The chemical problem at this site is to cover exposed aromatic rings and methionines, most of them on loops, while satisfying the backbone groups, histidines and arginines among them. The target is the beta subunit of a C-deglycosylation enzyme from Bacillota, possibly just one domain of it, and the binder is a 65-residue, three-helix miniprotein.

Target: MFAKHMYNPDGFKNTVVNDEIVGFQFDMRIQYYRGVTLSIIRNIEVEVDGEAYQREDIRFTVNGETFTLEEMRTVIDNRWLFGQFATVTVMKQGGLKTGAHHIKCTQTIAPSYMPMILVHPGEYDFEIR

Starting binder: SEEFEEVVREFRELMAEVKRKFPGFDYDDSELEEHVAKLRGDPEGQELLMDILSLEMEDFRRLLQ

Computed backbone of the complex, before any changes:
């Protein structure tokens, strides 16, 4: 299945900072065959179990640096490469409950050389332990 | 694999058609060809690339309608 290679099956977990669950995170690969600078990633939309999260609650981490989606708009010196996992963190107090979940994640990428905007949905079933 | 070579061939043909129809489309094969060469003998990497190219072909086929 398409999504089988896009997500790291071992990367789904609640995010802990100072002993507090501040959200949840997962790893995904770019749904494009070329590397891109972060500035051309227009959106990462996350829905878990039918609940959509706000753009402002998304954090994107690649090559050791973490950005909000708004911050990425001007980032030309960090790239997301074909086959490379980046980590998406969704800020949500208390994270996700233990058990089975379903994610839908849509990448919107707008390289200037393309005649259209790339809107690539993906889905995955995972567990929080 | 035979399936991988077929998907890559189909993608190349489609990109040639898109280049003809959209003069502003600045498509460069070099990154694709790098991946094709690097992934020889890597069936998991080939599946990843096939999945992505198939997604891209859907986008471009829709564009060409």

Every structure and binding effect described here is computed, not measured. Each round makes substitutions in the current lead, the best binder so far, and is judged against it.

## Round 1: Positions 51 and 63

Asp51Glu and Leu63Met alter helix 3 residues that touch target Phe2 and Pro115, respectively. Predicted binding is essentially unchanged, so the starting design stays. Glu51 hydrogen-bonds to target His5 but leaves Phe2, and Met63 keeps the proline contact, suggesting an even trade.

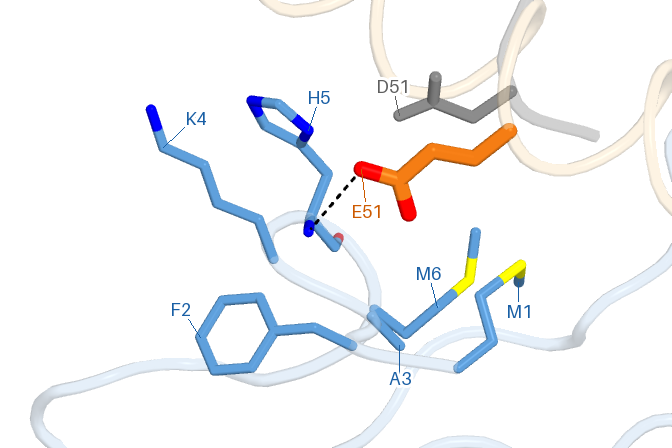
Asp51Glu near target Phe2, His5 and Met6, with the old side chain gray, the new one orange and target residues blue. Each close-up shows one of several predicted models, with close polar atoms joined by dashes; some don't hold up in repeat predictions, and the text doesn't count them.

## Round 2: Two acids on helix 3

Glu47Ser and Asp59Gln replace hydrogen-bond partners of target His5 and His120. The predicted effect is negative, and both are dropped. The histidine bonds survive and Gln59 adds one to the backbone of target Val119, but Ser47 no longer packs against His5. Lost packing or lost charge may be responsible.

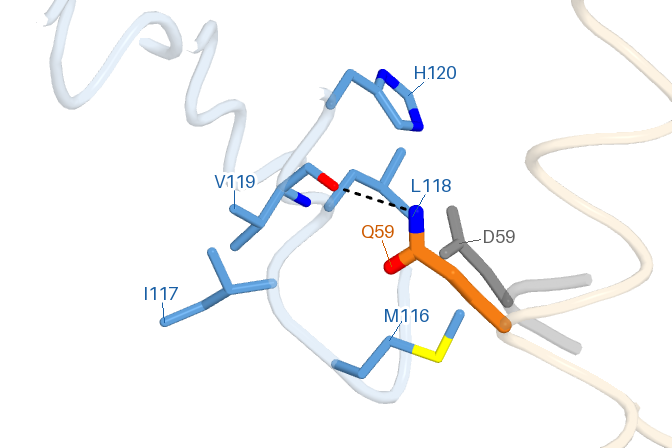
Asp59Gln beside target Val119 and His120.

## Round 3: Two phenylalanines

Phe11Asp changes a helix 1 contact with target Tyr33, and Phe22Met a loop contact with target Pro115. The pair is predicted to improve binding and becomes the current lead. Asp11 has no lasting partner, while Met22 stays on the proline. Binder Tyr27 now reaches target Tyr113 and Met114, so the benefit may come from the loop resettling.

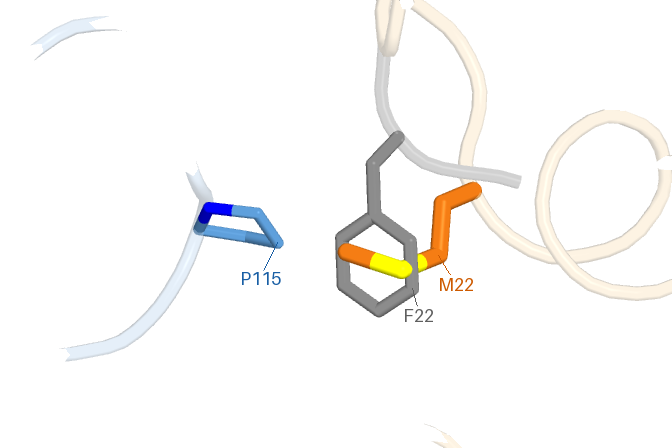
Phe22Met next to target Pro115.

## Round 4: Positions 27 and 59

Tyr27Glu removes a loop ring lying against target Tyr33, Arg34, Tyr113 and Met114, while Asp59Gln revisits the partner of target His120. Predicted binding is much weaker, and the lead stands. Glu27 keeps a hydrogen bond to Tyr33 but none of the packing, a plausible cost, though Gln59 may contribute.

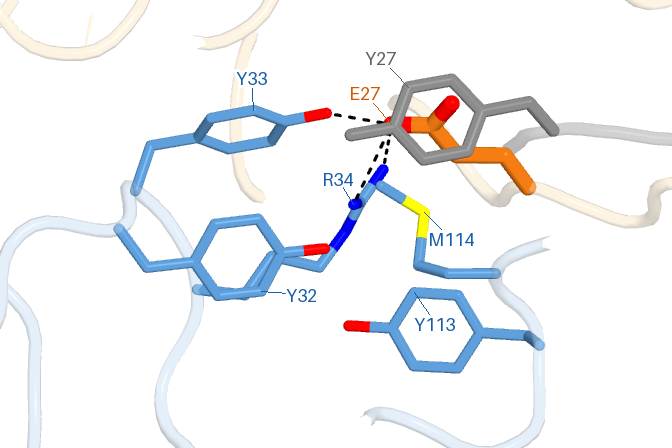
Tyr27Glu among target Tyr33, Arg34, Tyr113 and Met114.

## Round 5: Two leucines

Leu32Asp, in helix 2, and Leu49Phe, in helix 3, replace residues touching target Tyr33; Leu49 also meets target Phe82. This variant is a far poorer predicted binder and is discarded. It docks differently, with Phe49 on target Tyr113 and Asp32 only grazing target Ile76. Added charge or bulk probably disrupts the original nonpolar fit.

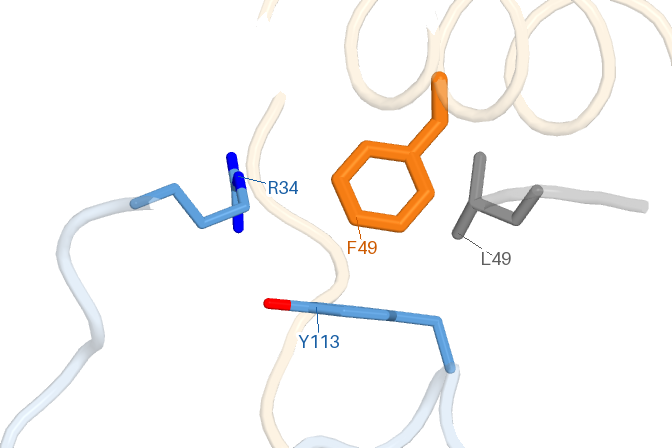
Leu49Phe near target Arg34 and Tyr113, with the old binder laid onto the new pose.

## Round 6: Positions 35 and 44

His35Tyr changes a helix 2 residue that bonds to the backbone of target Tyr33 and touches target Phe82. Glu44Tyr changes a helix 3 neighbor of target His5. Predicted affinity is far lower, so neither is kept. The model cannot place this binder reliably, which leaves crowding by the larger rings as only a guess.

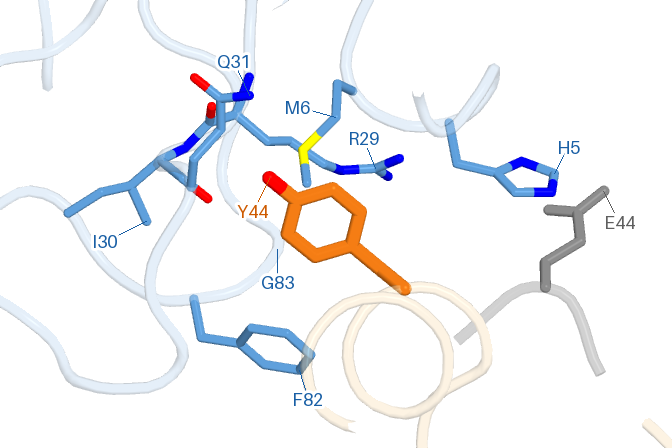
Glu44Tyr near target His5, Arg29 and Phe82, with the variant laid onto the earlier design's pose.

## Round 7: Positions 32 and 55

Leu32Ile reshapes a contact with target Tyr33, and Leu55Tyr enlarges a helix 3 residue touching target Gln31 and His120. Together they are predicted to impair binding and are set aside. Ile32 still meets Tyr33, while Tyr55 gains a bond to the backbone of target Pro121 but leaves Gln31. Shape may matter more here than an extra hydrogen bond.

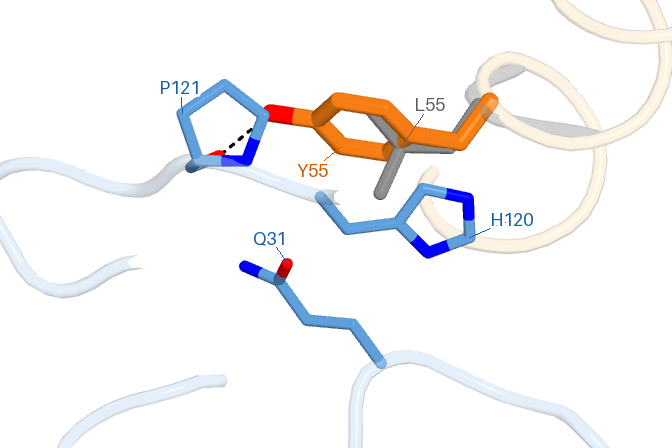
Leu55Tyr with target Gln31, His120 and Pro121.

## Round 8: The nonpolar face of helix 3

Leu48Val shortens a residue touching target His5, Met6, Arg29 and Phe82. With it come Leu53Phe, at target Tyr33, and Phe60Met, at target Met114, Pro115 and Met116. The predicted effect is strongly negative, and the lead is retained. Val48 loses His5, Phe53 has no stable contact, and Met60 keeps only Met116. Thinner packing along the helix is the likely cause.

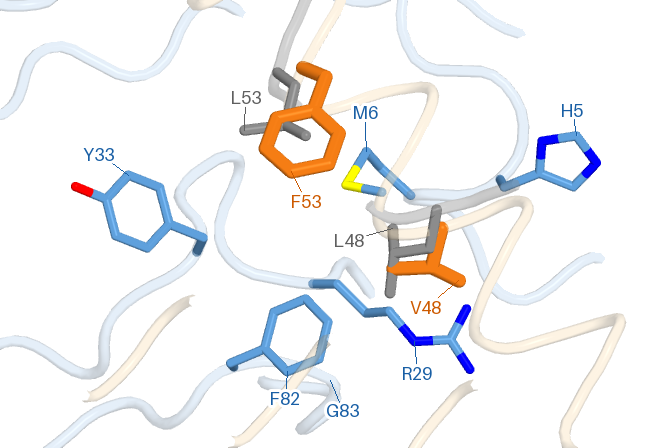
Leu48Val and Leu53Phe with target His5, Met6, Tyr33 and Phe82.

## Round 9: Positions 52 and 54

Ile52Thr alters a central helix 3 residue touching target Met6, Gln31, Tyr32, Tyr33 and Phe82. Ser54Arg alters one with no regular target partner. Predicted binding is stronger, and both pass into the current lead. Thr52 retains only Gln31, Tyr32 and Tyr33, and Arg54 stays out of contact. The contacts do not explain the gain, although a small polar residue may suit this partly polar stretch.

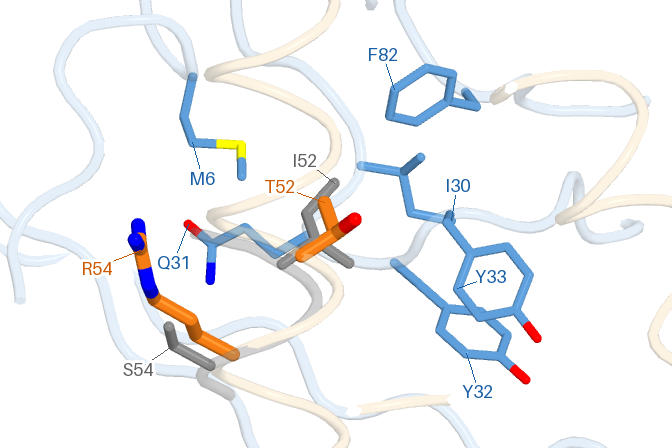
Ile52Thr and Ser54Arg, shown with target Gln31, Tyr32, Tyr33 and Phe82.

## Round 10: Positions 28 and 39

Asp28Glu lengthens a loop residue whose backbone bonds to target Arg34, and Leu39Val shortens a helix 2 residue that brushes target Phe82. Predicted affinity is lower, so the lead stays. The backbone bond persists, while Val39 loses touch. Binder Asp29 gains a salt bridge to Arg34, but binder Tyr27 stops packing on target Tyr33, perhaps a poor exchange.

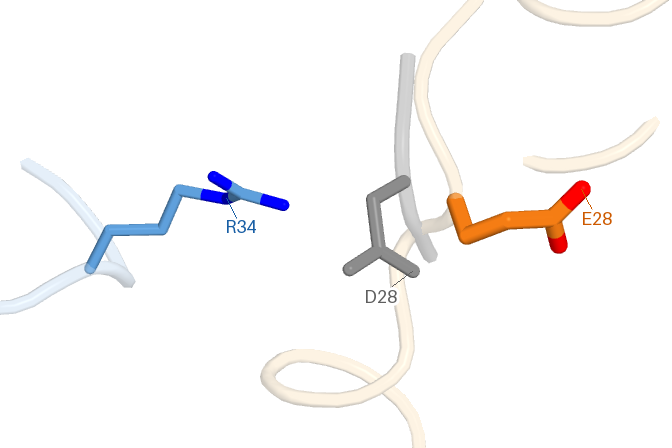
Asp28Glu beside target Arg34.

## Round 11: Positions 11, 22 and 56

Asp11Phe restores the original ring where aspartate has no partner. Met22Tyr changes the contact with target Pro115, and Glu56Asn a helix 3 residue resting on target Tyr33. The result is a better predicted binder and becomes the current lead.

Phe11 again covers Tyr33, Tyr22 lies on the proline, and Asn56 bonds to the backbone of target Gln31 and Tyr33 while touching target Tyr32. Binder Glu31 also regains its salt bridge to target Arg34. A short amide suits exposed backbone groups, but credit cannot be divided. Phe11's return suggests that aspartate was not essential to the gain in round 3.

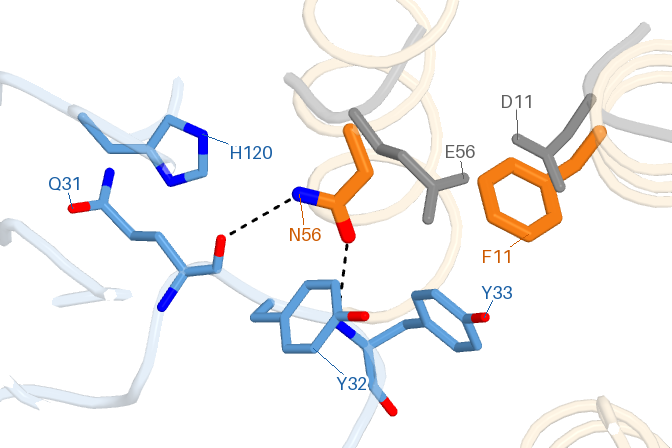
Glu56Asn and Asp11Phe around target Gln31, Tyr32 and Tyr33.

## Round 12: Positions 35 and 48

His35Asn and Leu48Met change two neighbors of target Phe82, the first also bonded to the backbone of target Tyr33. The predicted effect is neutral, and neither is adopted. Asn35 reproduces those contacts, and Met48 keeps target His5, Arg29 and Phe82, losing Met6. Both seem to do much the same job as before.

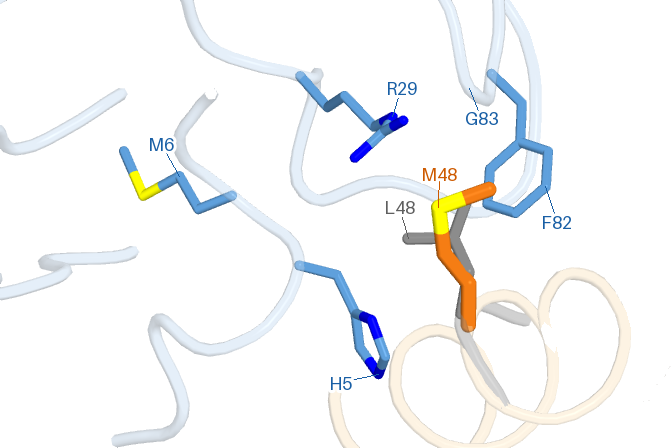
Leu48Met among target His5, Met6, Arg29 and Phe82.

## Round 13: Positions 47 and 49

Glu47Thr and Leu49Gln replace residues lying against target His5 and Phe82, respectively. Predicted binding is weaker, leaving the lead in place. Thr47 hardly reaches His5. Gln49 stays on Phe82 and bonds to the backbone of target Tyr33, but binder His35 loses its own bond there, so the glutamine may merely displace an existing partner.

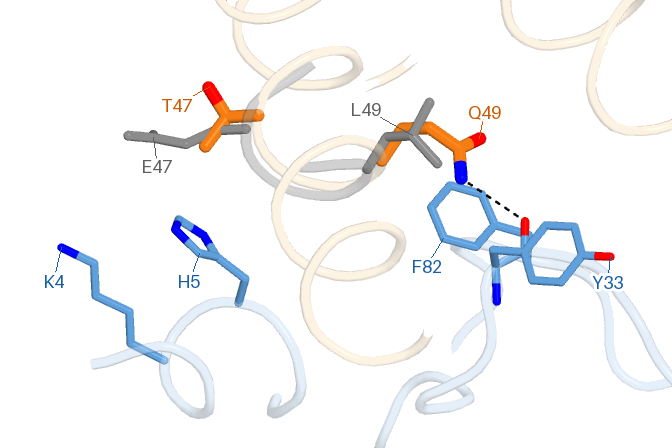
Leu49Gln and Glu47Thr with target His5, Tyr33 and Phe82.

## Round 14: Positions 47, 53 and 60

Glu47His, Leu53Tyr and Phe60Val change contacts with target His5, Tyr33 and the Met114/Met116 pair, in that order. They are predicted to impair binding severely and are rejected. His47 and Tyr53 keep their partners, but Val60 only skims Met116. Uncovering the methionines probably hurts, although here, as in round 8, a ring also enters position 53.

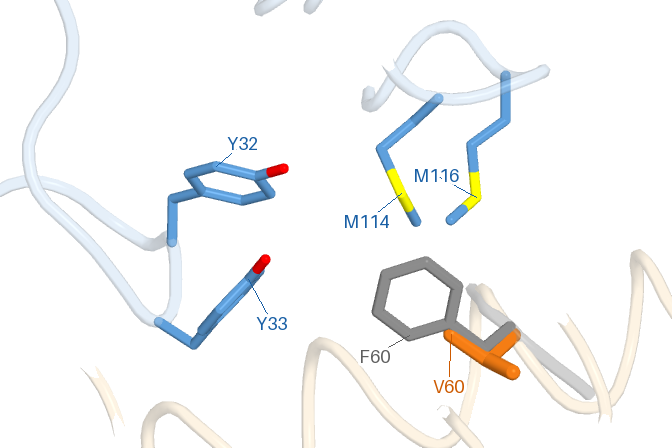
Phe60Val near target Met114 and Met116.

## Round 15: Positions 32, 58 and 59

Leu32Phe enlarges a contact with target Tyr33, Glu58Leu changes a helix 3 residue with no target partner, and Asp59Gln replaces one touching target Met116, Leu118 and His120. This is a poorer predicted binder, and the lead holds. Phe32 stays on Tyr33 and Leu58 remains uninvolved. Gln59 trades the His120 bond for one to the backbone of target Val119. Since that bond survives in rounds 2 and 4, aspartate's charge or shorter reach may be what counts.

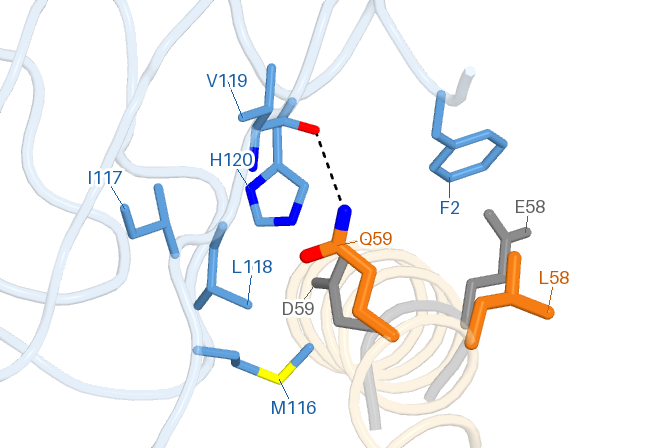
Asp59Gln and Glu58Leu near target Leu118, Val119 and His120.

## Round 16: Positions 55, 58 and 60

Leu55Ile alters a residue touching target Phe2, Gln31 and His120, and Glu58Ala trims one outside the interface. Phe60Tyr adds a hydroxyl to the ring on target Met114 and Met116. Predicted affinity is about the same, so none is carried forward. Ile55 loses Phe2, Ala58 makes no steady contact, and Tyr60 covers both methionines, consistent with the ring being the useful feature.

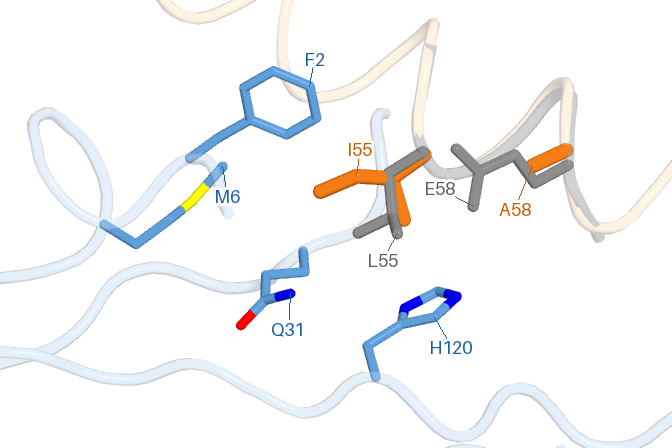
Leu55Ile and Glu58Ala with target Phe2, Gln31 and His120.

## What the target wants

The best design is the lead from round 11, which differs from the start by Phe22Tyr, Ile52Thr, Ser54Arg and Glu56Asn. Its predicted binding is far stronger, and its interface is modelled with confidence.

Best binder: SEEFEEVVREFRELMAEVKRKYPGFDYDDSELEEHVAKLRGDPEGQELLMDTLRLNMEDFRRLLQ

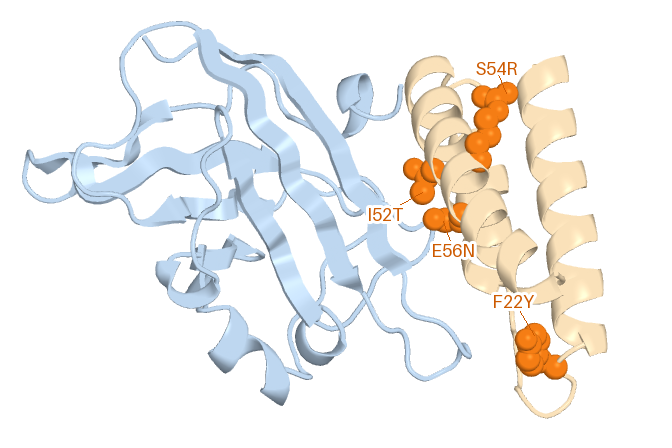
The whole final complex, with the target pale blue, the binder pale orange and side chains that differ from the start as orange spheres.

Because substitutions always come in groups, each positional preference is an inference. The predictions favor surrounding target Tyr33 and Phe82 with nonpolar side chains, notably binder leucines 32, 48, 49 and 53, with methionine tolerated at 48. They also favor rings at binder position 27, beside target Tyr33, and position 60, over target Met114 and Met116. Leucine or isoleucine suits binder position 55, next to target His120.

The favored polar residues are compact: His or Asn at binder position 35 and Asn at 56 for the target backbone, Thr at 52, and Asp at 59 for target His120. Longer glutamates at binder positions 31 and 47 meet target Arg34 and His5.

The predictions argue against charge at binder positions 27 and 32, new rings at 32, 35, 49, 53 or 55, loss of the ring at 60, and glutamine at 59. They also give no reason to sacrifice close packing for an extra hydrogen bond.